Researcher: The target is a DUF1990 domain-containing protein from Eurotiales: MAIETQIEIAAAPSRVREIVRNPFPFFSCRRLKHFKQLLDFSKYPQWHTSLIKLLEPEDNSKSFSSLQPGDKIKCNIDGMEFVADIMANTEKLFQWQGPLVYSLISGLHSFHFESANNDGSSTIFRQTEKFTGPIAFLMVPSLLGRKLLGQYNRFNRELKVYAEGSG

The starting nanobody, numbered sequentially along its chain, is: QVQLVETGGGLVQAGGSLRLSCATSGFTISKSPVGWYRQAPGKERELVASIIPFGLTYYADSVKGRFTISRDNAKNTISLEMNSLKPDDTAVYYCNIDAKVLRRPDNWGQGTQVTVSS

Here is the predicted structure of the unmutated complex.
């Protein structure tokens, strides 16, 4: 069972990919330590706050650009914490495999970055989830997948606004 | 660290009911997968009910229709309502998270004893 969404973004695929792979551009520099306490990064505006609440490499020495298949990321998706396996991290695809929860359901989450035009100035951005497991059939958009479809579309719209409006 | 404390067990006659409670701490997020397990003497621990992602619940065949798992957001607790209890339901009951989703080893509490007399 799959949830499939897409949106056209007036920004190059490489820029869209950069933004998606660093969804939480926080200040983590030591020189700004006292500003971190004053700013309270949990209240700092982010381009996306409703679905992906945490996405970071399990190995703190790695950046998202350096992740390879088999590497792990710590996730908080809509309040659910888990560790996922990176499956792809290429120019066109950033993908992770979520764990099999109670032997009942898992999700394969994919971000696709396709050029919309020959000149590379626009992206067809696709966000998809493929569900597997004994209860995966319940995740169709007409049933339990409806909320998730809405959340993915919201993510896509927020990404579009940010990517097109930031300079 | 997630900490889970089970209460509500006791002695009940067959056909009776009990409500178990699991106090949670260390949760900052109420949507994590959680479950109730039981372990009878000489047997392996088994999952009997769970709350899983997307608002779903799971029940083992042996308890389906008799047990109900729920979450109480006001009390930050996970409950197991057990009706039509049978002597075969006698076990120590534990709550826990699905530790595999966090790639952590299992960390069990003391549990709560449920004894169903015939």
């Amino acid at each position: 069972m799959a949830i499939e969404t897409q949106i056209e973004i007036a920004a190059a695929p490489s820029r869209v990919r950069e933004i998606v792979r660093n969804p939480f551009p926080f200040f983590s520099c030591r020189r700004l330590k006292h500003f971190k306490q004053l700013l309270d990064f949990s209240k700092y505006p982010q381009w996306h706050t409703s679905l992906i609440k945490l996405l970071e490499p399990e190995d703190n020495s790695k950046s998202f650009s350096s992740l390879q298949p088999g590497d792990k990321i710590k996730c908080n998706i809509d309040g659910m914490e888990f560790v996922a396996d990176i499956m792809a991290n290429t120019e066109k695809l950033f993908q992770w495999q979520g764990p099999l929860v109670y032997s009942l359901i898992s999700g394969l989450h994919s971000f696709h970055f396709e050029s919309a035009n020959n000149d590379g100035s626009s992206t067809i951005f696709r966000q998809t989830e493929k569900f597997t497991g004994p209860i995966a059939f319940l995740m169709v958009p007409s049933l339990l997948g409806r909320k998730l479809l809405g959340q993915y579309n919201r993510f896509n719209r927020e990404l579009k606004v940010y990517a097109e409006g930031s300079g | 660290q997630v900490q889970l404390v089970e209460t509500g067990g006791g002695l009940v006659q067959a056909g009776g009911s009990l409500r178990l409670s699991c106090a949670t701490s260390g949760f900052t997020i109420s949507k994590s997968p959680v479950g109730w397990y039981r372990q009878a003497p000489g047997k392996e621990r088994e999952l009997v009910a769970s709350i899983i992602p997307f608002g779903l619940t799971y029940y083992a065949d042996s308890v389906k229709g008799r047990f109900t798992i729920s979450r109480d957001n006001a009390k930050n607790t996970i409950s197991l309502e057990m009706n039509s209890l049978k002597p075969d339901d006698t076990a120590v009951y534990y709550c826990n998270i699905d530790a595999k989703v966090l790639r952590r080893p299992d960390n069990w509490g003391q549990g709560t004893q449920v004894t169903v007399s015939s």

Modeller: All structures and outcomes here are computed by a prediction model rather than measured, and real binding may differ.

Researcher: What happens with I29V in CDR1 and R103G in CDR3?

Modeller: Computed binding goes down. Binder position 29 has no stable target contact with either residue. The binder's Arg103 rests against target Lys72 and Val83, whereas glycine only grazes Val83. Losing that packing may outweigh relieving the like charges of arginine and lysine, though the substitutions aren't separated. The starting design remains the parent.

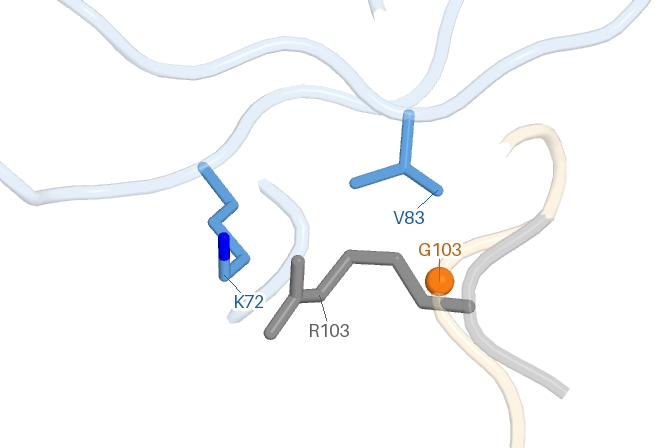
R103G beside target Lys72 and Val83, with the old side chain gray, the new one orange and target residues blue. The close-ups each come from a single predicted structure, whose polar contacts are dashed; the discussion ignores those that don't recur across predictions.

Researcher: And P33Y, in CDR1?

Modeller: It is predicted to weaken binding. The binder's Pro33 sits against target Met80, Val101 and Tyr102, and with tyrosine the model finds no reliable pose. An aromatic ring could suit that hydrophobic patch, but it may lack room in this parent.

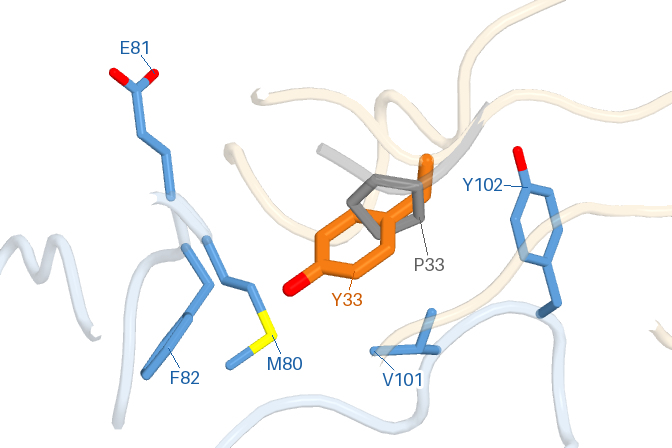
P33Y with target Met80, Glu81, Phe82, Val101 and Tyr102.

Researcher: Suppose P33Y comes with L102F in CDR3.

Modeller: That candidate is far inferior by the score, and again its placement is uncertain. The parent's Leu102 lies against target Glu81. Since the drop exceeds that for P33Y alone, phenylalanine appears to add a cost of its own.

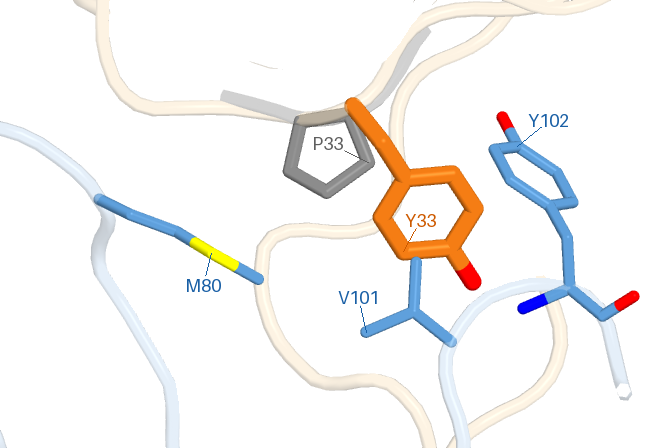
P33Y overlaid on the parent's pose, with target Met80, Val101 and Tyr102.

Researcher: What about P33Y with S50G in CDR2?

Modeller: Computed binding goes up, and this becomes the parent. The binder's Tyr33 keeps proline's three partners and adds a hydrogen bond from its backbone to target Tyr102. Binder Val34 gains such a bond too, while Asn96 and Asp98 lose theirs. Gly50 hardly reaches the target tyrosine that serine leaned on. Because P33Y alone does worse, I infer that removing the serine side chain makes room for the new ring.

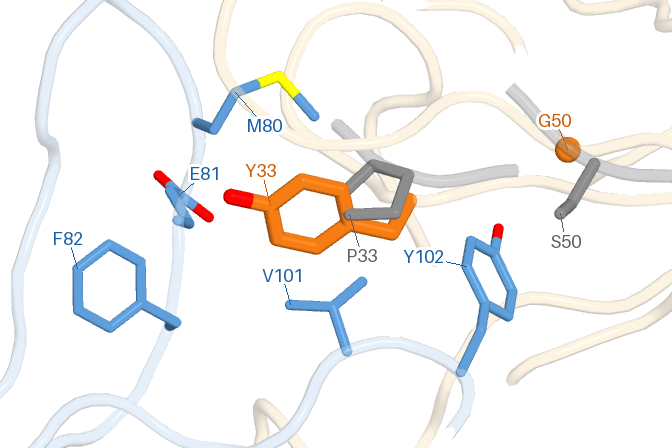
P33Y and S50G with target Met80, Glu81, Phe82, Val101 and Tyr102.

Researcher: How does L56Y in CDR2 fare together with L102F?

Modeller: The pair is predicted to diminish binding sharply. Binder position 56 trades target Leu144 for Leu104, Ile135 and Leu138, and binder Phe102 spreads from target Glu81 onto Leu54, Lys74, Phe82 and Val83. But the pose moves. The binder's Lys31 gives up its salt bridge and backbone bond with target Glu81, pairing with Asp78 near the like-charged Lys147. Wider contact by the rings apparently fails to repay that rearrangement.

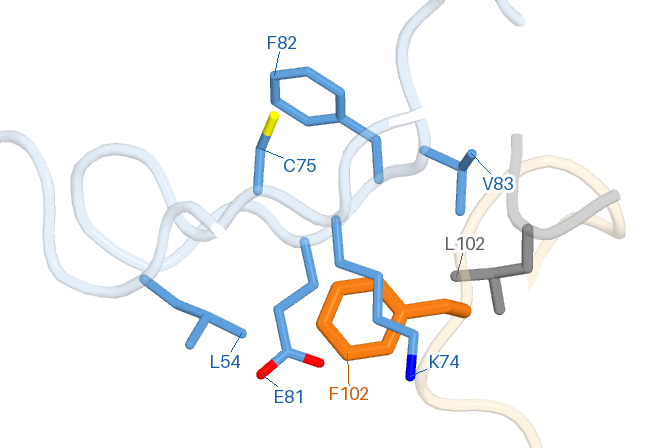
L102F with target Leu54, Lys74, Cys75, Glu81, Phe82 and Val83.

Researcher: And L102F with S32Y in CDR1?

Modeller: Computed binding falls a long way. Binder residue 32 only brushes target Met80 before and after, and binder Phe102 touches Glu81 as leucine does. Meanwhile the binder's Val101 loses its packing against target Phe82 and its backbone hydrogen bond with Val83. The added bulk may pull CDR3 off that target strand, though either substitution could be responsible.

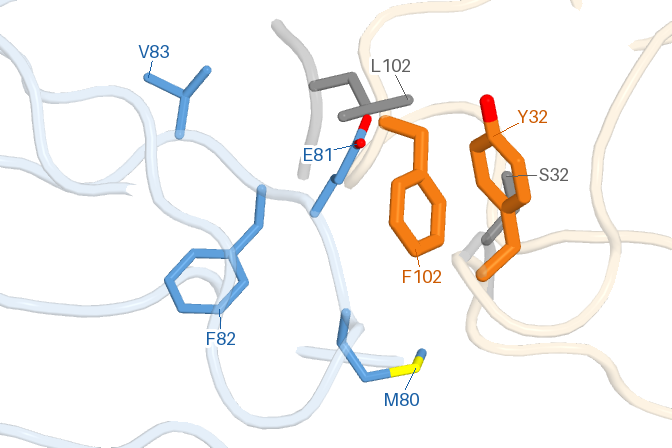
L102F and S32Y with target Met80, Glu81, Phe82 and Val83.

Researcher: What does Y33K do?

Modeller: It is predicted to weaken binding greatly, and no dependable pose emerges. The parent's Tyr33 covers target Met80, Val101 and Tyr102. Lysine would bring a charge to this largely nonpolar patch, which is probably costly to bury.

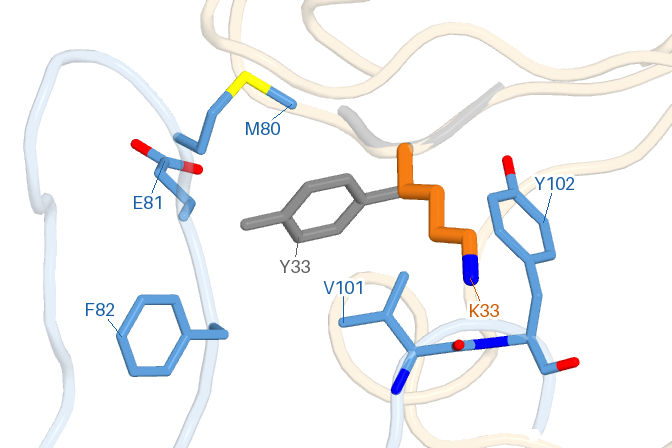
Y33K overlaid on the parent's pose, with target Met80, Glu81, Phe82, Val101 and Tyr102.

Researcher: How about Y33L, with V101I in CDR3?

Modeller: This candidate is inferior by the score. Binder Leu33 keeps target Met80, Val101 and the backbone bond to Tyr102, but no longer packs against that tyrosine. Binder Ile101 keeps the bond to target Val83 but loses Phe82, and binder Lys31 lets go of target Glu81. Both replacements are hydrophobic, so shape seems to matter too, though I can't divide the blame.

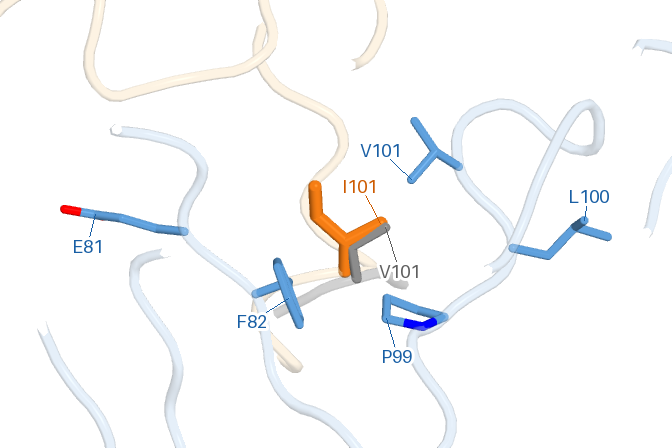
V101I with target Glu81, Phe82, Pro99, Leu100 and Val101.

Researcher: What if L56Y is paired with V101A?

Modeller: Computed binding drops steeply, with no trustworthy placement. In the parent, Leu56 meets target Leu144, and the binder's Val101 nestles against target Phe82, Pro99 and Val101. Alanine would fill less of that space, but tyrosine at 56 may also contribute.

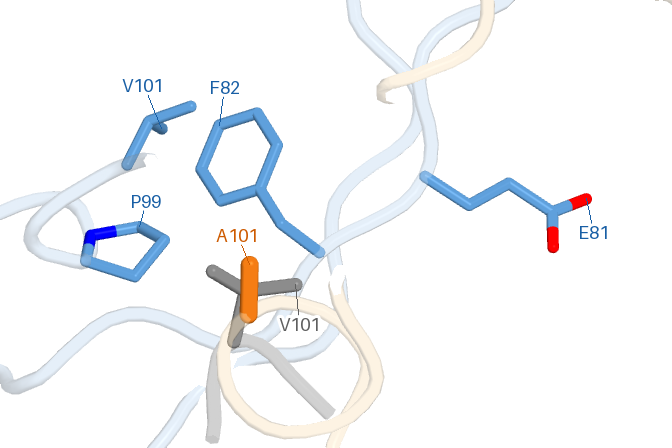
V101A with target Glu81, Phe82, Pro99 and Val101.

Researcher: And G50T with L56E, both in CDR2?

Modeller: Together they are predicted to diminish binding severely, and the model cannot settle on a pose. Threonine adds a branched side chain where the binder's Gly50 just skims target Tyr102, and glutamate puts a charge where leucine meets target Leu144. Crowding, charge burial or both could explain it.

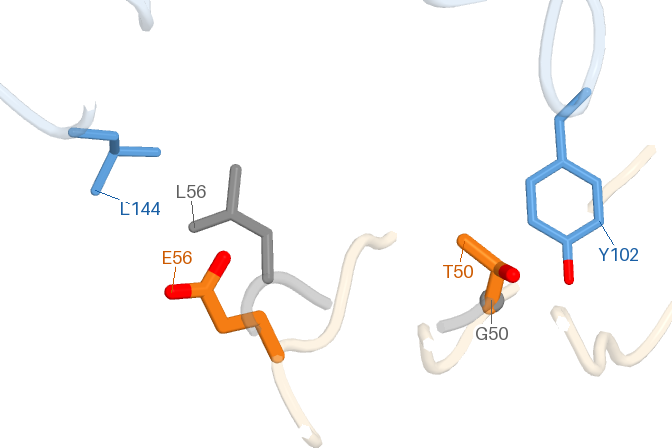
L56E and G50T overlaid on the parent's pose, with target Tyr102 and Leu144.

Researcher: What comes of Y33F with P53A in CDR2?

Modeller: The candidate is much inferior by the score and has no convincing pose. Phenylalanine keeps the ring at binder position 33 but drops the hydroxyl. Alanine replaces a proline that contacts target Val101 and Ile105 and probably stiffens the loop. Neither effect is isolated.

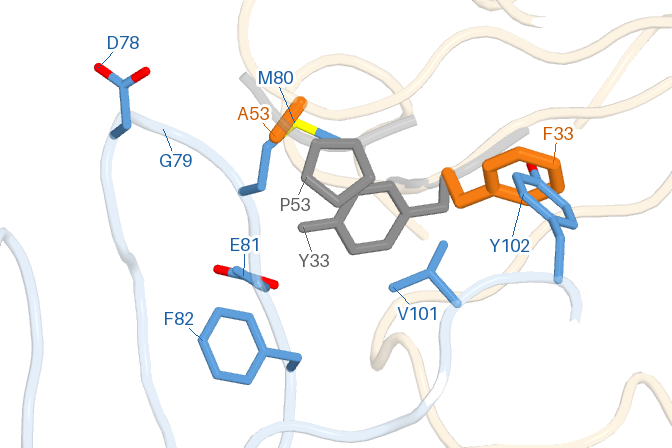
Y33F and P53A overlaid on the parent's pose, with target Asp78, Gly79, Met80, Glu81, Phe82, Val101 and Tyr102.

Researcher: What about L56D by itself?

Modeller: Computed binding goes down heavily, leaving the placement unresolved. This time the loss belongs to binder position 56 alone. A short, charged aspartate is presumably a poor substitute for leucine against the greasy side chain of target Leu144.

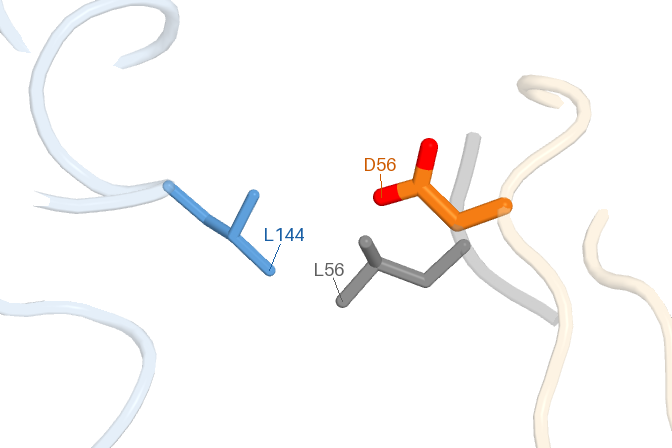
L56D overlaid on the parent's pose, with target Leu144.

Researcher: And L102Y in the binder?

Modeller: It is predicted to weaken binding substantially. The parent's Leu102 contact with target Glu81 gives way to an uncertain pose. Alongside the phenylalanine candidates, this suggests that an aromatic ring fits poorly at this point in CDR3.

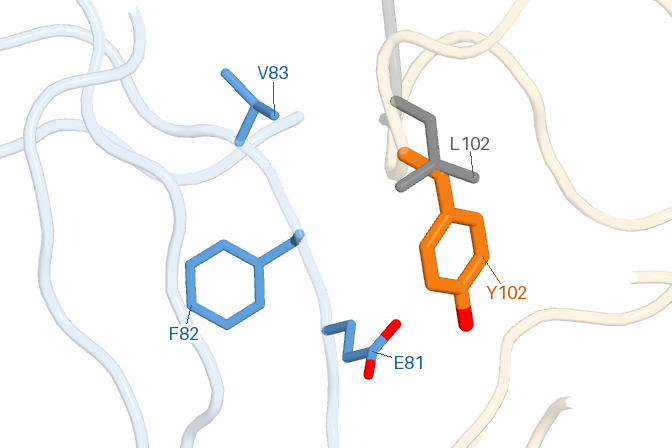
L102Y with target Glu81, Phe82 and Val83.

Researcher: How does the binder take V101P?

Modeller: Computed binding plunges, and no pose is credible. The binder's Val101 forms a backbone-to-backbone hydrogen bond with target Val83, besides its hydrophobic packing. Proline lacks an amide hydrogen and restricts the backbone, so it may disrupt that pairing.

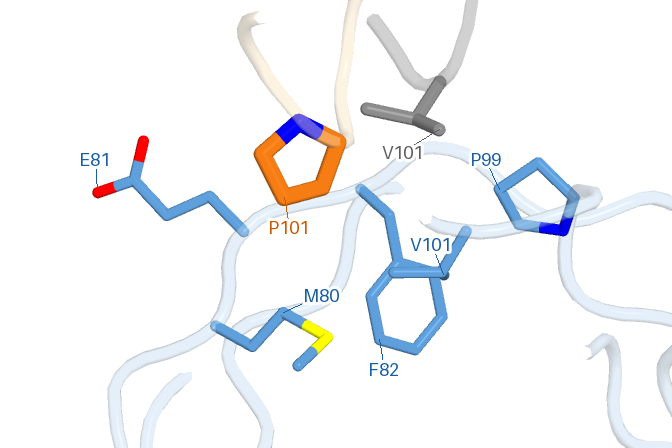
V101P with target Met80, Glu81, Phe82, Pro99 and Val101.

Researcher: What does I52L in CDR2 do?

Modeller: It is predicted to boost binding and is carried into the parent. Both side chains lie against target Tyr102, so the differences are elsewhere. Binder Pro53 moves from target Val101 to Asp78 and Met80, and binder Phe54 gains target Leu51. Binder Tyr33 loses its backbone bond to target Tyr102, and binder Tyr37 loses contact with it. Moving the branch point outward may let CDR2 settle better, but these mixed contacts don't clearly explain the gain.

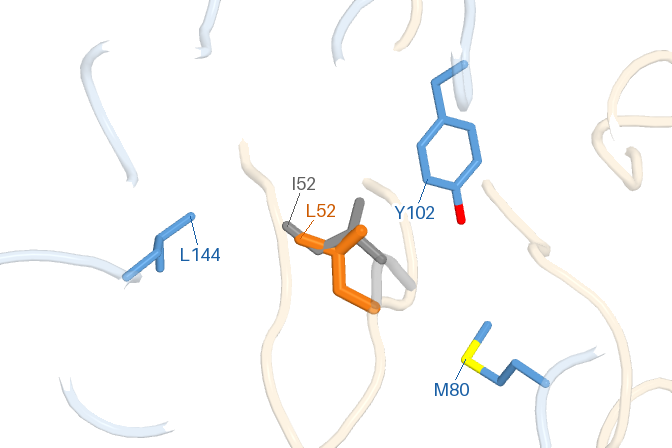
I52L, with the earlier binder overlaid on the new pose, beside target Met80, Tyr102 and Leu144.

Researcher: And D98S in CDR3?

Modeller: This is inferior by the score. The binder's Asp98 touches target Tyr102 and hydrogen-bonds to its backbone, while serine keeps only the touch. Binder Tyr33 also loses that tyrosine, and Pro53 loses target Asp78 and Met80. Serine is probably too short to replace the carboxylate as an anchor.

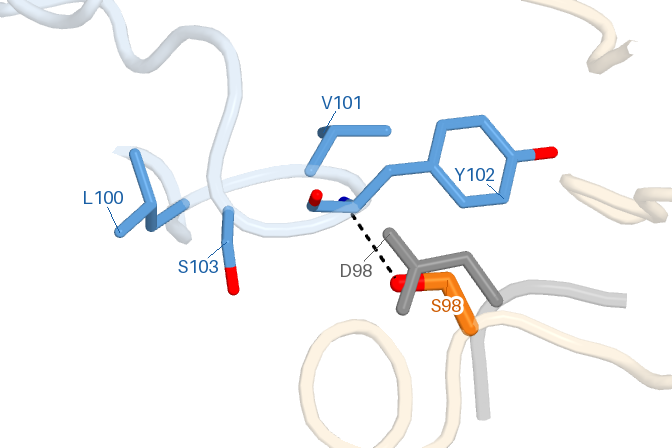
D98S with target Leu100, Val101, Tyr102 and Ser103.

Researcher: What happens with G50S, restoring the original residue?

Modeller: It is predicted to strengthen binding, giving a new parent. Binder Ser50 presses against target Tyr102, which glycine scarcely reaches, and the pose adjusts. The backbones of binder Tyr33 and Gly35 now bond to that tyrosine, although Val34's bond and Tyr33's packing against it go. Binder Lys31 loses its salt bridge to target Glu81 and gains contact with Gly79. Serine fares poorly with Tyr33 when the binder has Ile52, so Leu52 seems to let them coexist.

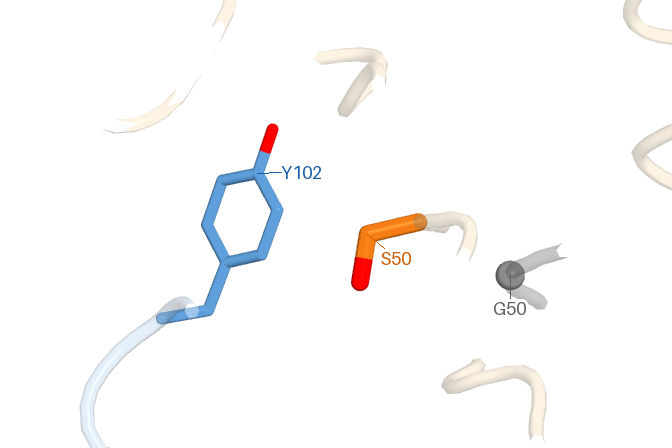
G50S with target Tyr102.

Researcher: And D98S on this parent?

Modeller: Computed binding goes down drastically, with no reliable pose. Here the binder's Asp98 packs against target Tyr102 and hydrogen-bonds to it through both backbone and side chain. The same substitution costs more than before, perhaps because this pose depends more on that anchor.

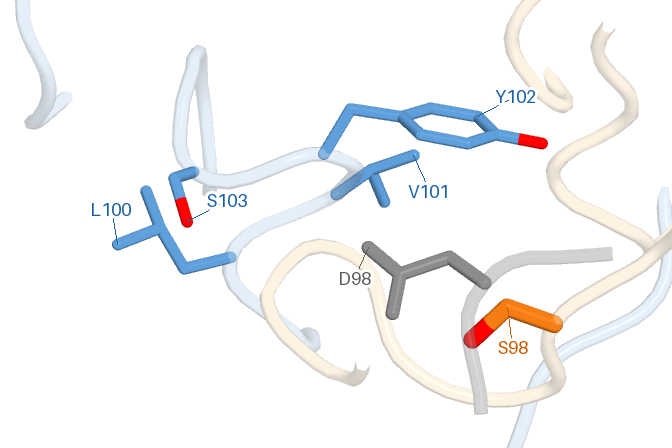
D98S overlaid on the parent's pose, with target Leu100, Val101, Tyr102 and Ser103.

Researcher: Which design is best overall?

Modeller: The one carrying P33Y and I52L, with Ser50 restored. It is far superior to the start by the score, and its predicted interface is confident. Its sequence is: QVQLVETGGGLVQAGGSLRLSCATSGFTISKSYVGWYRQAPGKERELVASILPFGLTYYADSVKGRFTISRDNAKNTISLEMNSLKPDDTAVYYCNIDAKVLRRPDNWGQGTQVTVSS

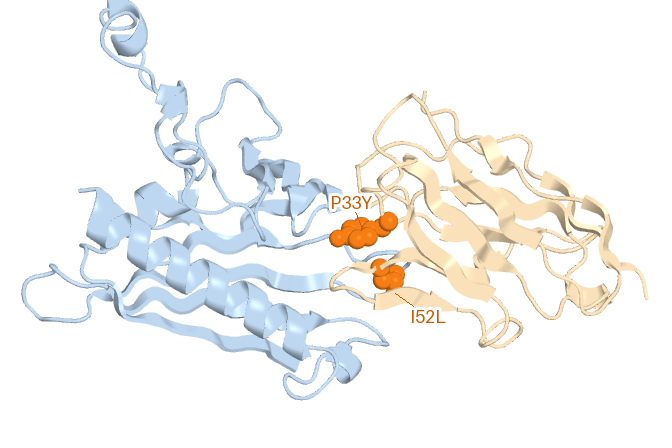
The final complex, with the target pale blue, the binder pale orange and side chains that differ from the start as orange spheres.

Researcher: So what does this target want from a binder?

Modeller: The predictions favor a close fit around target Tyr102. The binder's Leu47, Ser50, Leu52 and Asp98 pack against it, and the backbones of Tyr33, Gly35, Asn96 and Asp98 hydrogen-bond to it. Aspartate is preferred at 98, where its side chain reaches the target backbone. Tyrosine suits binder position 33, covering target Met80, Phe82 and Val101, but it needs choosing together with positions 50 and 52.

They also favor a hydrophobic CDR2, with Pro53 on target Val101 and Ile105, Phe54 against a patch including Phe131, Met139 and Leu148, and Leu56 on Ile135, Met139 and Leu144. Along the target strand from Glu81 to Val83, binder Lys31 and Val101 supply backbone pairing, while Leu102 and Arg103 add packing. That arginine also forms a salt bridge with target Glu58.

The predictions argue against lysine at binder position 33, acidic residues at 56, serine at 98, proline at 101 and aromatic rings at 102, even where a larger side chain touches more of the target.